The target was a bacterial HD-GYP domain-containing protein, with this sequence: MRLPIGFSSEQVIIALAAAAEAKDAYTESHPQRVASTALHLGTRLGFQESDLIALYRGALIHDIGKIAVPDAILRKPGRLNAEEERQMRAHPSIGESIVKPLPSAADILPIIRHHHERFDGGGYPDGLAGHKIPLLARIVSVCDAYDALASDRPYRARRDPQEAIETLMRGAGQQWDRELVSLLLSELPAIRFEVAS

The starting design was an 81-residue minibinder: MRRRFRRRLRLLERFDDTFDPVDLDSVEEIFQSIFKVALRRTGELDEKIFDKLLEVFRALGVSEEIQDLLKEVFEEVVEEL

Predicted structure:
């Protein structure tokens, strides 16, 4: 038999992304938009197909660890207290543990674990700084931030798209890789056209 | 809407290759991790996640064998409560 008894890694990825989306308060298609944007940037950076596949898959399920965060914390409209924040900040390492059995896990786990690292080293879970942060995780981090700032959420009014751009510019070199912010912003017209069609 | 959905399907199909299959042991371990980790961290077994996974598997045409595996793992975790 050429196919295994189970099913493809892509079918697993789609199911995990859907479960994570059902848990999180994001608007419909957030994981898909992040993955499409990340794939666009990876293509512009000249990545080989294996890195593009890893980037896309990791982006789709980067938040799978949120299934272990209580709904009351995920959907809280105000600020999280210190304990709630600790529980929220655990989702990258939890997501890593959930996905580890997947055959191509080595390629995508760095994305899941490190997508909340900050370029300045103030992020989590490991406090990696600069280029110690895996490149694919740095890409997903910027794309995730853009989508979160540009999209409506059930508990947040729509933001001005220019505010999202300004926020990314202010964080370039601090929260996010400066070169990746510059690339994303320069590609926004193409990205918006692709999403709209 | 249908056009955006078709494009996303083709993109995913571009990367869906028989060279990257997932065996039953790996699938079972992922299901166990989902339910046991969620239970350990929240104190609750989240039926919404189970229901959503099953719904997606049916929509993707995943075999009844895999759907039954998901159900079996969920029931085992429930029995441990």
């Amino acid at each position: 038999m050429r196919l295994p008894i189970g099913f493809s890694s892509e079918q697993v990825i789609i199911a995990l992304a859907a479960a994570a989306e059902a848990k999180d308060a994001y608007t419909e298609s957030h994981p898909q938009r992040v993955a499409s944007t990340a794939l666009h940037l990876g293509t512009r950076l000249g990545f080989q197909e294996s890195d593009l596949i890893a980037l896309y898959r990791g982006a789709l399920i980067h938040d799978i660890g949120k299934i272990a965060v209580p709904d009351a914390i995920l959907r809280k409209p105000g600020r999280l207290n210190a304990e709630e924040e600790r529980q929220m900040r655990a989702h990258p390492s939890i997501g890593e543990s959930i996905v580890k059995p997947l055959p191509s896990a080595a390629d995508i786990l760095p994305i899941i674990r490190h997508h909340h690292e900050r370029f300045d080293g103030g992020g989590y879970p490991d406090g990696l700084a600069g280029h110690k942060i895996p490149l694919l995780a740095r890409i997903v981090s910027v794309c995730d931030a853009y989508d979160a700032l540009a999209s409506d959420r059930p508990y947040r009014a729509r933001r001005d798209p220019q505010e999202a751009i300004e926020t990314l510019m202010r964080g370039a070199g601090q929260q996010w890789d400066r070169e990746l912010v510059s690339l994303l912003l320069s590609e926004l017209p193409a990205i918006r056209f692709e999403v709209a069609s | 809407m249908r056009r955006r959905f078709r494009r996303r399907l083709r993109l995913l199909e571009r990367f869906d290759d028989t060279f990257d299959p997932v065996d039953l042991d790996s699938v079972e371990e992922i299901f166990q991790s989902i339910f046991k980790v969620a239970l350990r961290r929240t104190g609750e077994l989240d039926e919404k996640i189970f229901d959503k996974l099953l719904e997606v598997f049916r929509a993707l045409g995943v075999s009844e064998e895999i759907q039954d595996l998901l159900k079996e793992v969920f029931e085992e975790v429930v029995e441990e409560l």

The site was a largely hydrophobic surface of helices and loops. Binder helix 1 lay against target Ile53 and Tyr56, and the following loop ran past target Ser9. Helix 2 stretched from target Pro101 to Pro70, helix 3 covered target Gln11 to Ala22, and helix 4 reached target Phe7. All structures and effects on binding below were computed, so they are plausible estimates rather than measurements.

## Trial 1: Ile66→Asn

Upon the Ile66→Asn mutation, the complex was predicted to form about as readily as before. In helix 4, the isoleucine had rested against target Phe7. Asparagine, although polar, kept that contact and also reached target Ile5, suggesting that a hydrophobic side chain was not essential here. The starting design remained the running best.

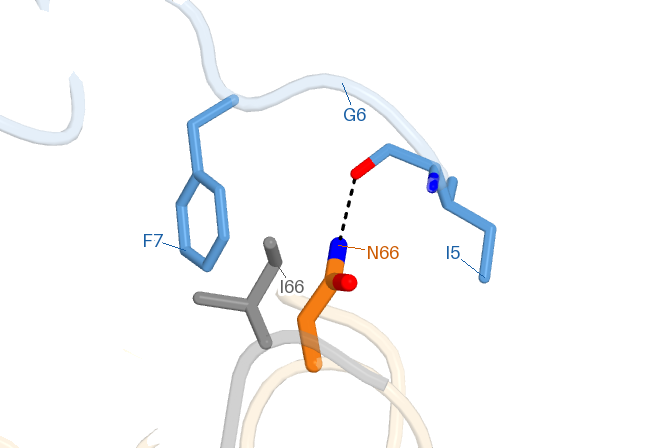
Ile66→Asn near target Ile5 and Phe7, with the old side chain in gray, the new one in orange and target residues in blue. In every panel, a dashed line is a polar contact in that particular model; the description keeps to bonds found in a majority of the models.

## Trial 2: Arg4→Tyr

With Arg4→Tyr on the binder, modelled affinity roughly matched the running best. Neither residue made lasting contact with the target from this helix 1 position, which may be why exchanging a charge for a ring mattered little. The mutation was dropped.

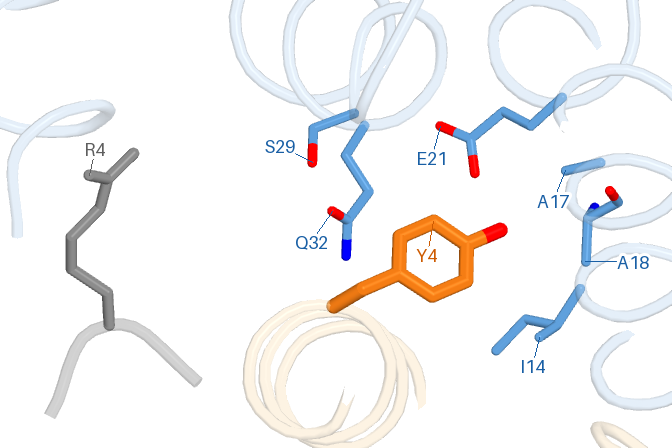
Arg4→Tyr, with the old binder laid onto the new pose, near target Glu21, Ser29 and Gln32.

## Trial 3: Ile30→Val

The Ile30→Val variant was expected to associate about as readily as the running best. Valine preserved the helix 2 contacts with target Pro101 and Leu102 and added Leu16, while binder Val22 lost target Val12 and Pro103. Gains and losses may have balanced, and Ile30 stayed.

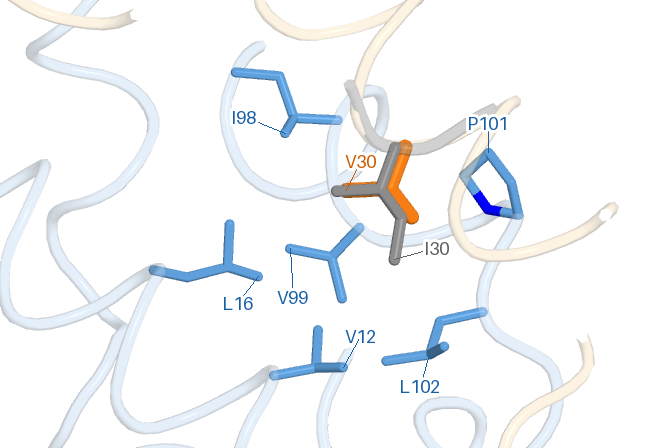
Ile30→Val beside target Leu16, Pro101 and Leu102.

## Trial 4: Arg14→Ile

For Arg14→Ile, computed affinity was similar to that of the running best. This helix 1 position had no consistent target partner before or after, so the new hydrophobic group probably had little to bury itself against. Arg14 was retained.

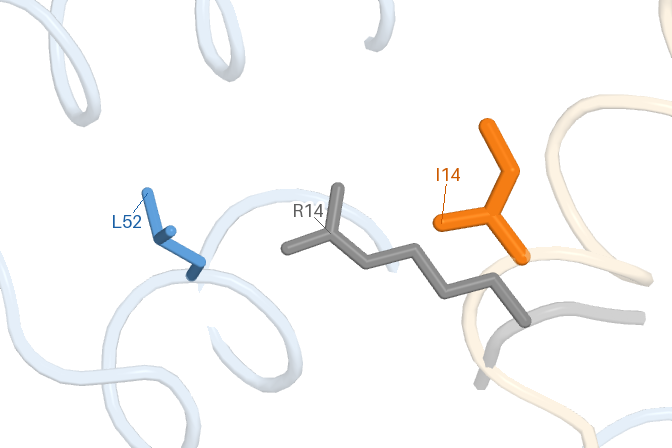
Arg14→Ile shown with target Leu52.

## Trial 5: Lys52→Tyr

Modelling Lys52→Tyr suggested poorer binding. In helix 3, lysine had lain against target Ala18 and Ala22. A rigid ring may have fitted this surface less well than a flexible chain, but the variant could not be placed reliably, leaving its contacts unknown. It was discarded.

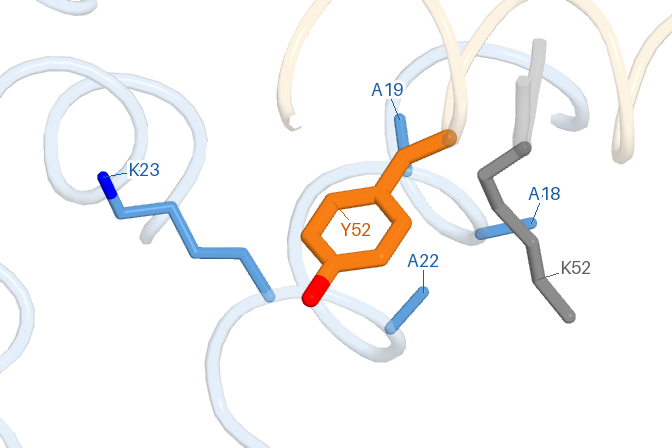
Lys52→Tyr beside target Ala18 and Ala22.

## Trial 6: Leu12→Tyr

Following Leu12→Tyr, the predicted complex was about equally stable. The helix 1 leucine had touched target Ile14 and Tyr56, whereas tyrosine kept only Ile14. The second contact was apparently dispensable, but the ring brought no advantage and was not kept.

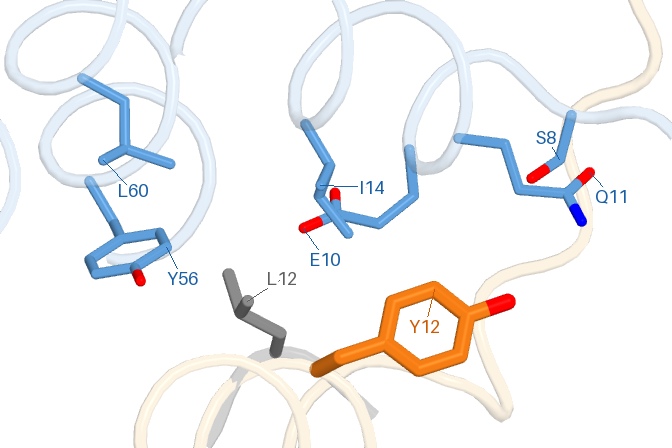
Leu12→Tyr with target Ile14 and Tyr56.

## Trial 7: Val22→Thr

Upon the Val22→Thr mutation, the complex was predicted to form less readily. This loop valine had nestled among target Phe7, Ser8, Ser9, Val12, Leu102 and Pro103. Threonine has nearly the same shape but replaces a methyl with a hydroxyl, which is costly to bury without a hydrogen-bond partner. That explanation remained tentative, because the variant's placement was uncertain. Val22 stayed.

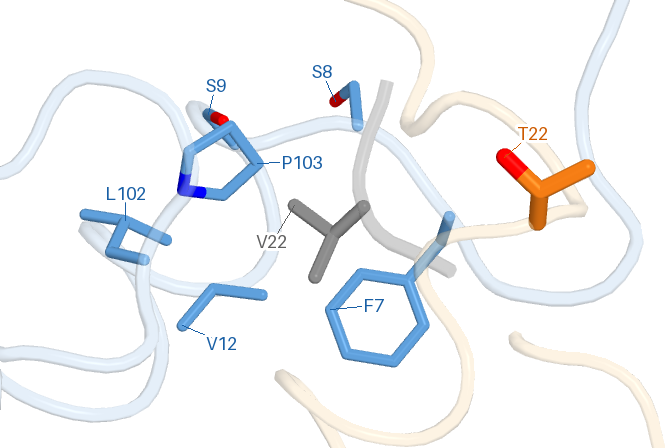
Val22→Thr, laid onto the earlier design's pose, among target Phe7, Val12, Leu102 and Pro103.

## Trial 8: Ile66→Val

With Ile66→Val on the binder, predicted affinity increased relative to the running best. Valine, one carbon smaller, still touched target Phe7. Elsewhere, binder Val22 lost target Val12 and binder Ile49 lost target Ile67, so the contacts did not explain the gain. This variant became the running best.

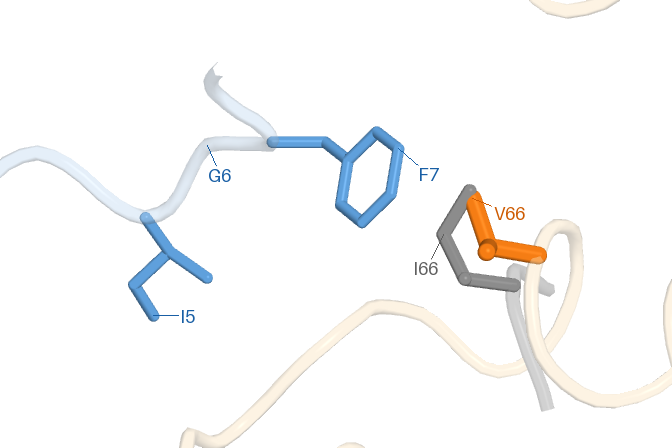
Ile66→Val near target Ile5, Gly6 and Phe7.

## Trial 9: Ile34→Leu

The Ile34→Leu variant was expected to associate more readily than the running best. Leucine retained the helix 2 contacts with target Ile67 and Ile98 and added Ile64. Nearby, binder Phe31, Val37 and Ala38 gained target Leu16, Ala68 and Ile67, respectively, although a hydrogen bond and a salt bridge were lost elsewhere. Leucine lacks isoleucine's β-branch and suits helices better, which may have helped this helix settle. It was carried forward with Val66.

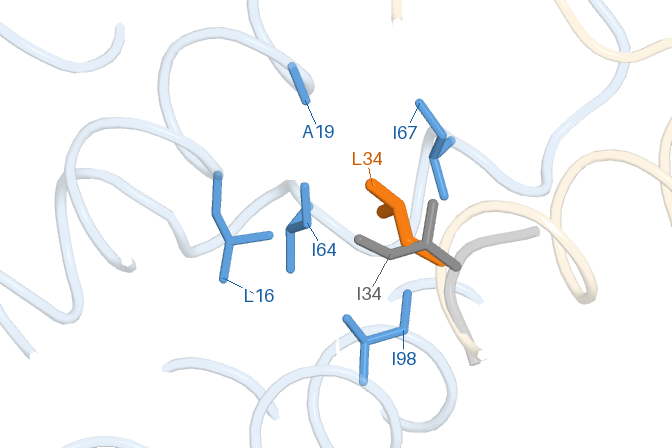
Ile34→Leu among target Ile64, Ile67 and Ile98.

## Trial 10: Val27→Pro

For Val27→Pro, computed affinity was far lower than that of the running best. Valine had pressed against target Phe7 from early in helix 2, and no dependable arrangement emerged for the variant. Proline lacks a backbone amide hydrogen and may have distorted the helix. The mutation was rejected.

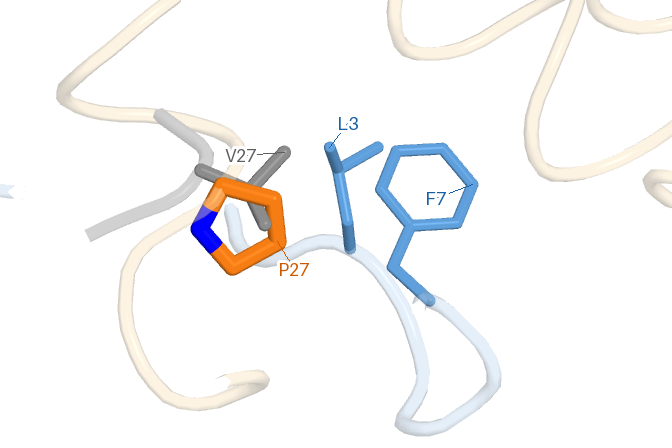
Val27→Pro with target Leu3 and Phe7.

## Trial 11: Ser26→Glu

Modelling Ser26→Glu suggested much poorer binding. The helix 2 serine had only grazed target Pro101. Glutamate lay against target Pro103, and binder Leu60 lost its backbone hydrogen bond to target Gln11. A larger, charged group may have been unwelcome beside this nonpolar target loop, despite new packing elsewhere. Ser26 stayed.

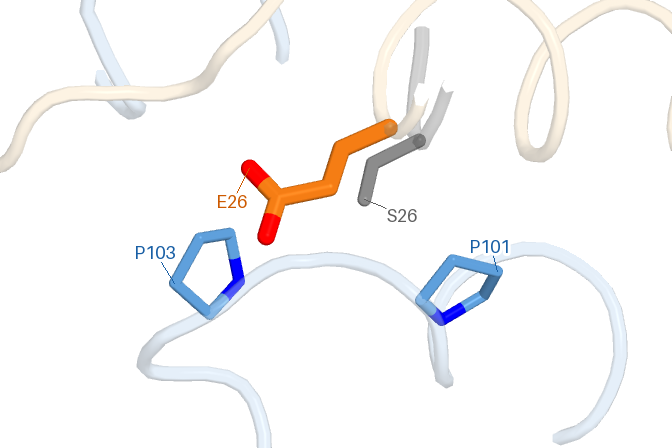
Ser26→Glu beside target Pro101 and Pro103.

## Trial 12: Val56→Met

Following Val56→Met, the predicted complex was less stable. In helix 3, valine had covered target Ile14 and Ala15, whereas methionine touched Ala15 and Ala18. Binder Phe31 and Val37 lost their contacts with target Leu16 and Ala68, suggesting that the longer chain disturbed the seating of helix 2. Val56 was retained.

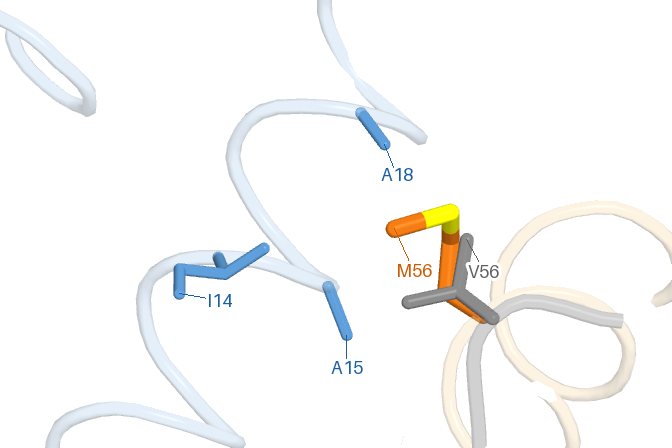
Val56→Met with target Ile14, Ala15 and Ala18.

## Trial 13: Leu34→Lys

Upon the Leu34→Lys mutation, the complex was predicted to form about as readily as with the running best. Lysine left target Ile64 and Ile67, kept Ile98 and reached Ser97. Meanwhile, binder Val22 gained a backbone hydrogen bond to target Ile5, which may have compensated. Lysine also shares leucine's preference for helices, so that property may have mattered more than hydrophobicity. Leu34 stayed.

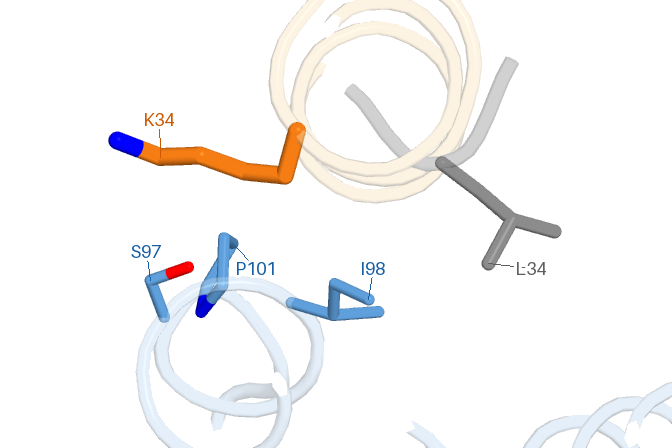
Leu34→Lys, with the old binder laid onto the new pose, near target Ser97 and Ile98.

## Trial 14: Phe19→Met

With Phe19→Met on the binder, modelled affinity approximately matched the running best. Both loop residues touched target Ser8, suggesting that this contact did not require an aromatic ring. The mutation was not carried forward.

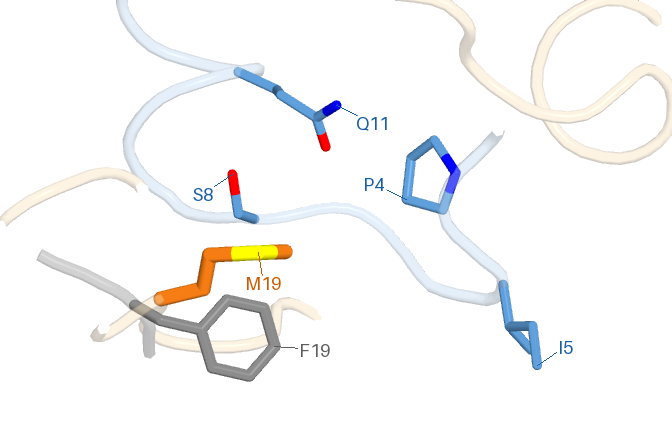
Phe19→Met near target Ser8 and Gln11.

## Trial 15: Asp20→Glu

The Asp20→Glu variant was expected to associate more readily than the running best. The loop aspartate had formed hydrogen bonds with target Ser9 and Ser104 and a salt bridge with target Arg57. Glutamate kept these partners and added target Pro103, although it lost a backbone hydrogen bond to Ser9 and approached the like-charged target Glu10. Its extra methylene may have improved packing while preserving most of the polar network. Glu20 joined the running best.

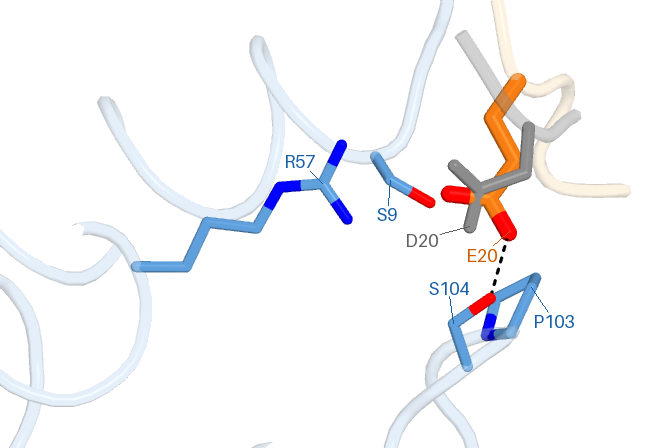
Asp20→Glu among target Ser9, Arg57, Pro103 and Ser104.

## Trial 16: Leu60→Met

For Leu60→Met, computed affinity was lower than that of the running best. Both residues touched target Gln11 and Ile14 from the end of helix 3, but the backbone hydrogen bond to Gln11 disappeared. The more flexible methionine may have positioned this helix end less precisely. Leu60 was retained.

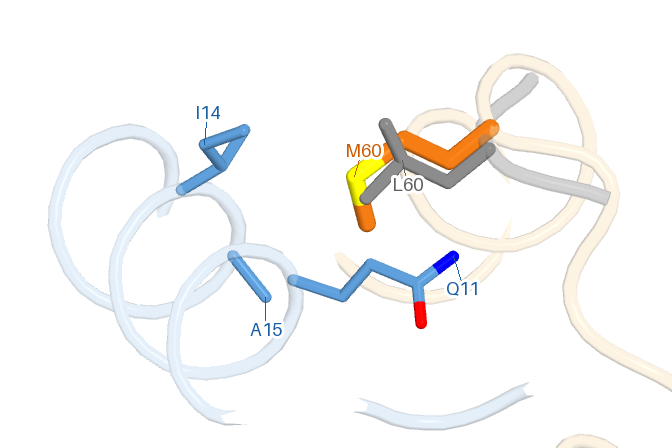
Leu60→Met beside target Gln11 and Ile14.

## Trial 17: Ser26→Glu

Modelling Ser26→Glu, now alongside Glu20, suggested much poorer binding. Glutamate again replaced a glancing contact at target Pro101 with packing against Pro103, while binder Glu20 lost its packing against target Ser9 and Pro103. The glutamates may have competed, but the earlier loss without Glu20 pointed to a mismatch at position 26 itself. The mutation was discarded.

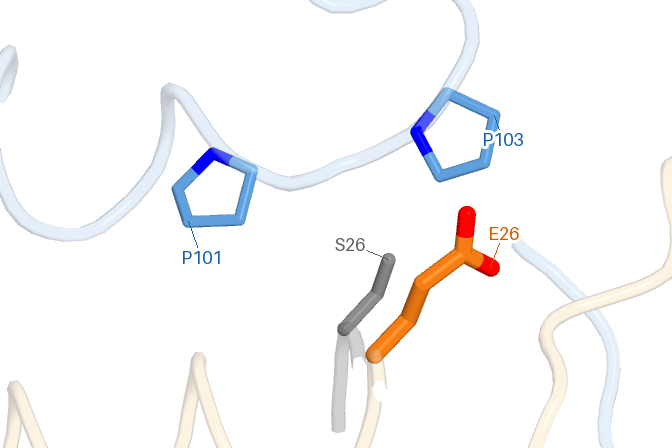
Ser26→Glu with target Pro101 and Pro103.

## The resulting design

The overall best design was Asp20→Glu/Ile34→Leu/Ile66→Val, which was predicted to bind far better than the start, through a confidently modelled interface.

Its sequence was: MRRRFRRRLRLLERFDDTFEPVDLDSVEEIFQSLFKVALRRTGELDEKIFDKLLEVFRALGVSEEVQDLLKEVFEEVVEEL

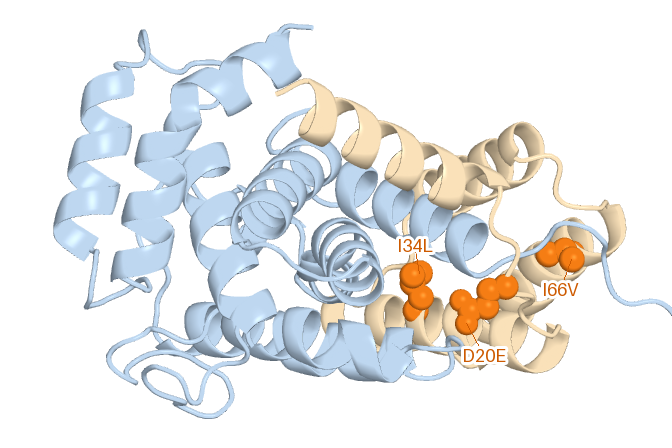
The whole final complex, with the target in pale blue, the binder in pale orange and the side chains that differ from the start as orange spheres.

The predictions favored a mainly hydrophobic interface with a polar anchor. That anchor was binder Glu20, whose long acidic side chain sat among target Ser9, Arg57 and Ser104, with a nonpolar valine close by at position 22. Binder Val27, Phe57, Val62 and Val66 surrounded target Phe7, and valine was the best residue tried at 66. On helix 2, binder Ile30 and Leu34 covered hydrophobic target side chains, with position 34 appearing to prefer a helix-forming residue without a β-branch. On helix 3, the preferred residues were a flexible lysine at 52, a compact valine at 56 and a leucine at 60.

Binder positions 4, 12, 14, 19 and 30 tolerated the substitutions tried, without benefit. The predictions argued against a hydroxyl at 22, glutamate at 26, proline at 27, methionine at 60, and added bulk at 52 or 56, where the binder lay against the target's alanine-rich helix.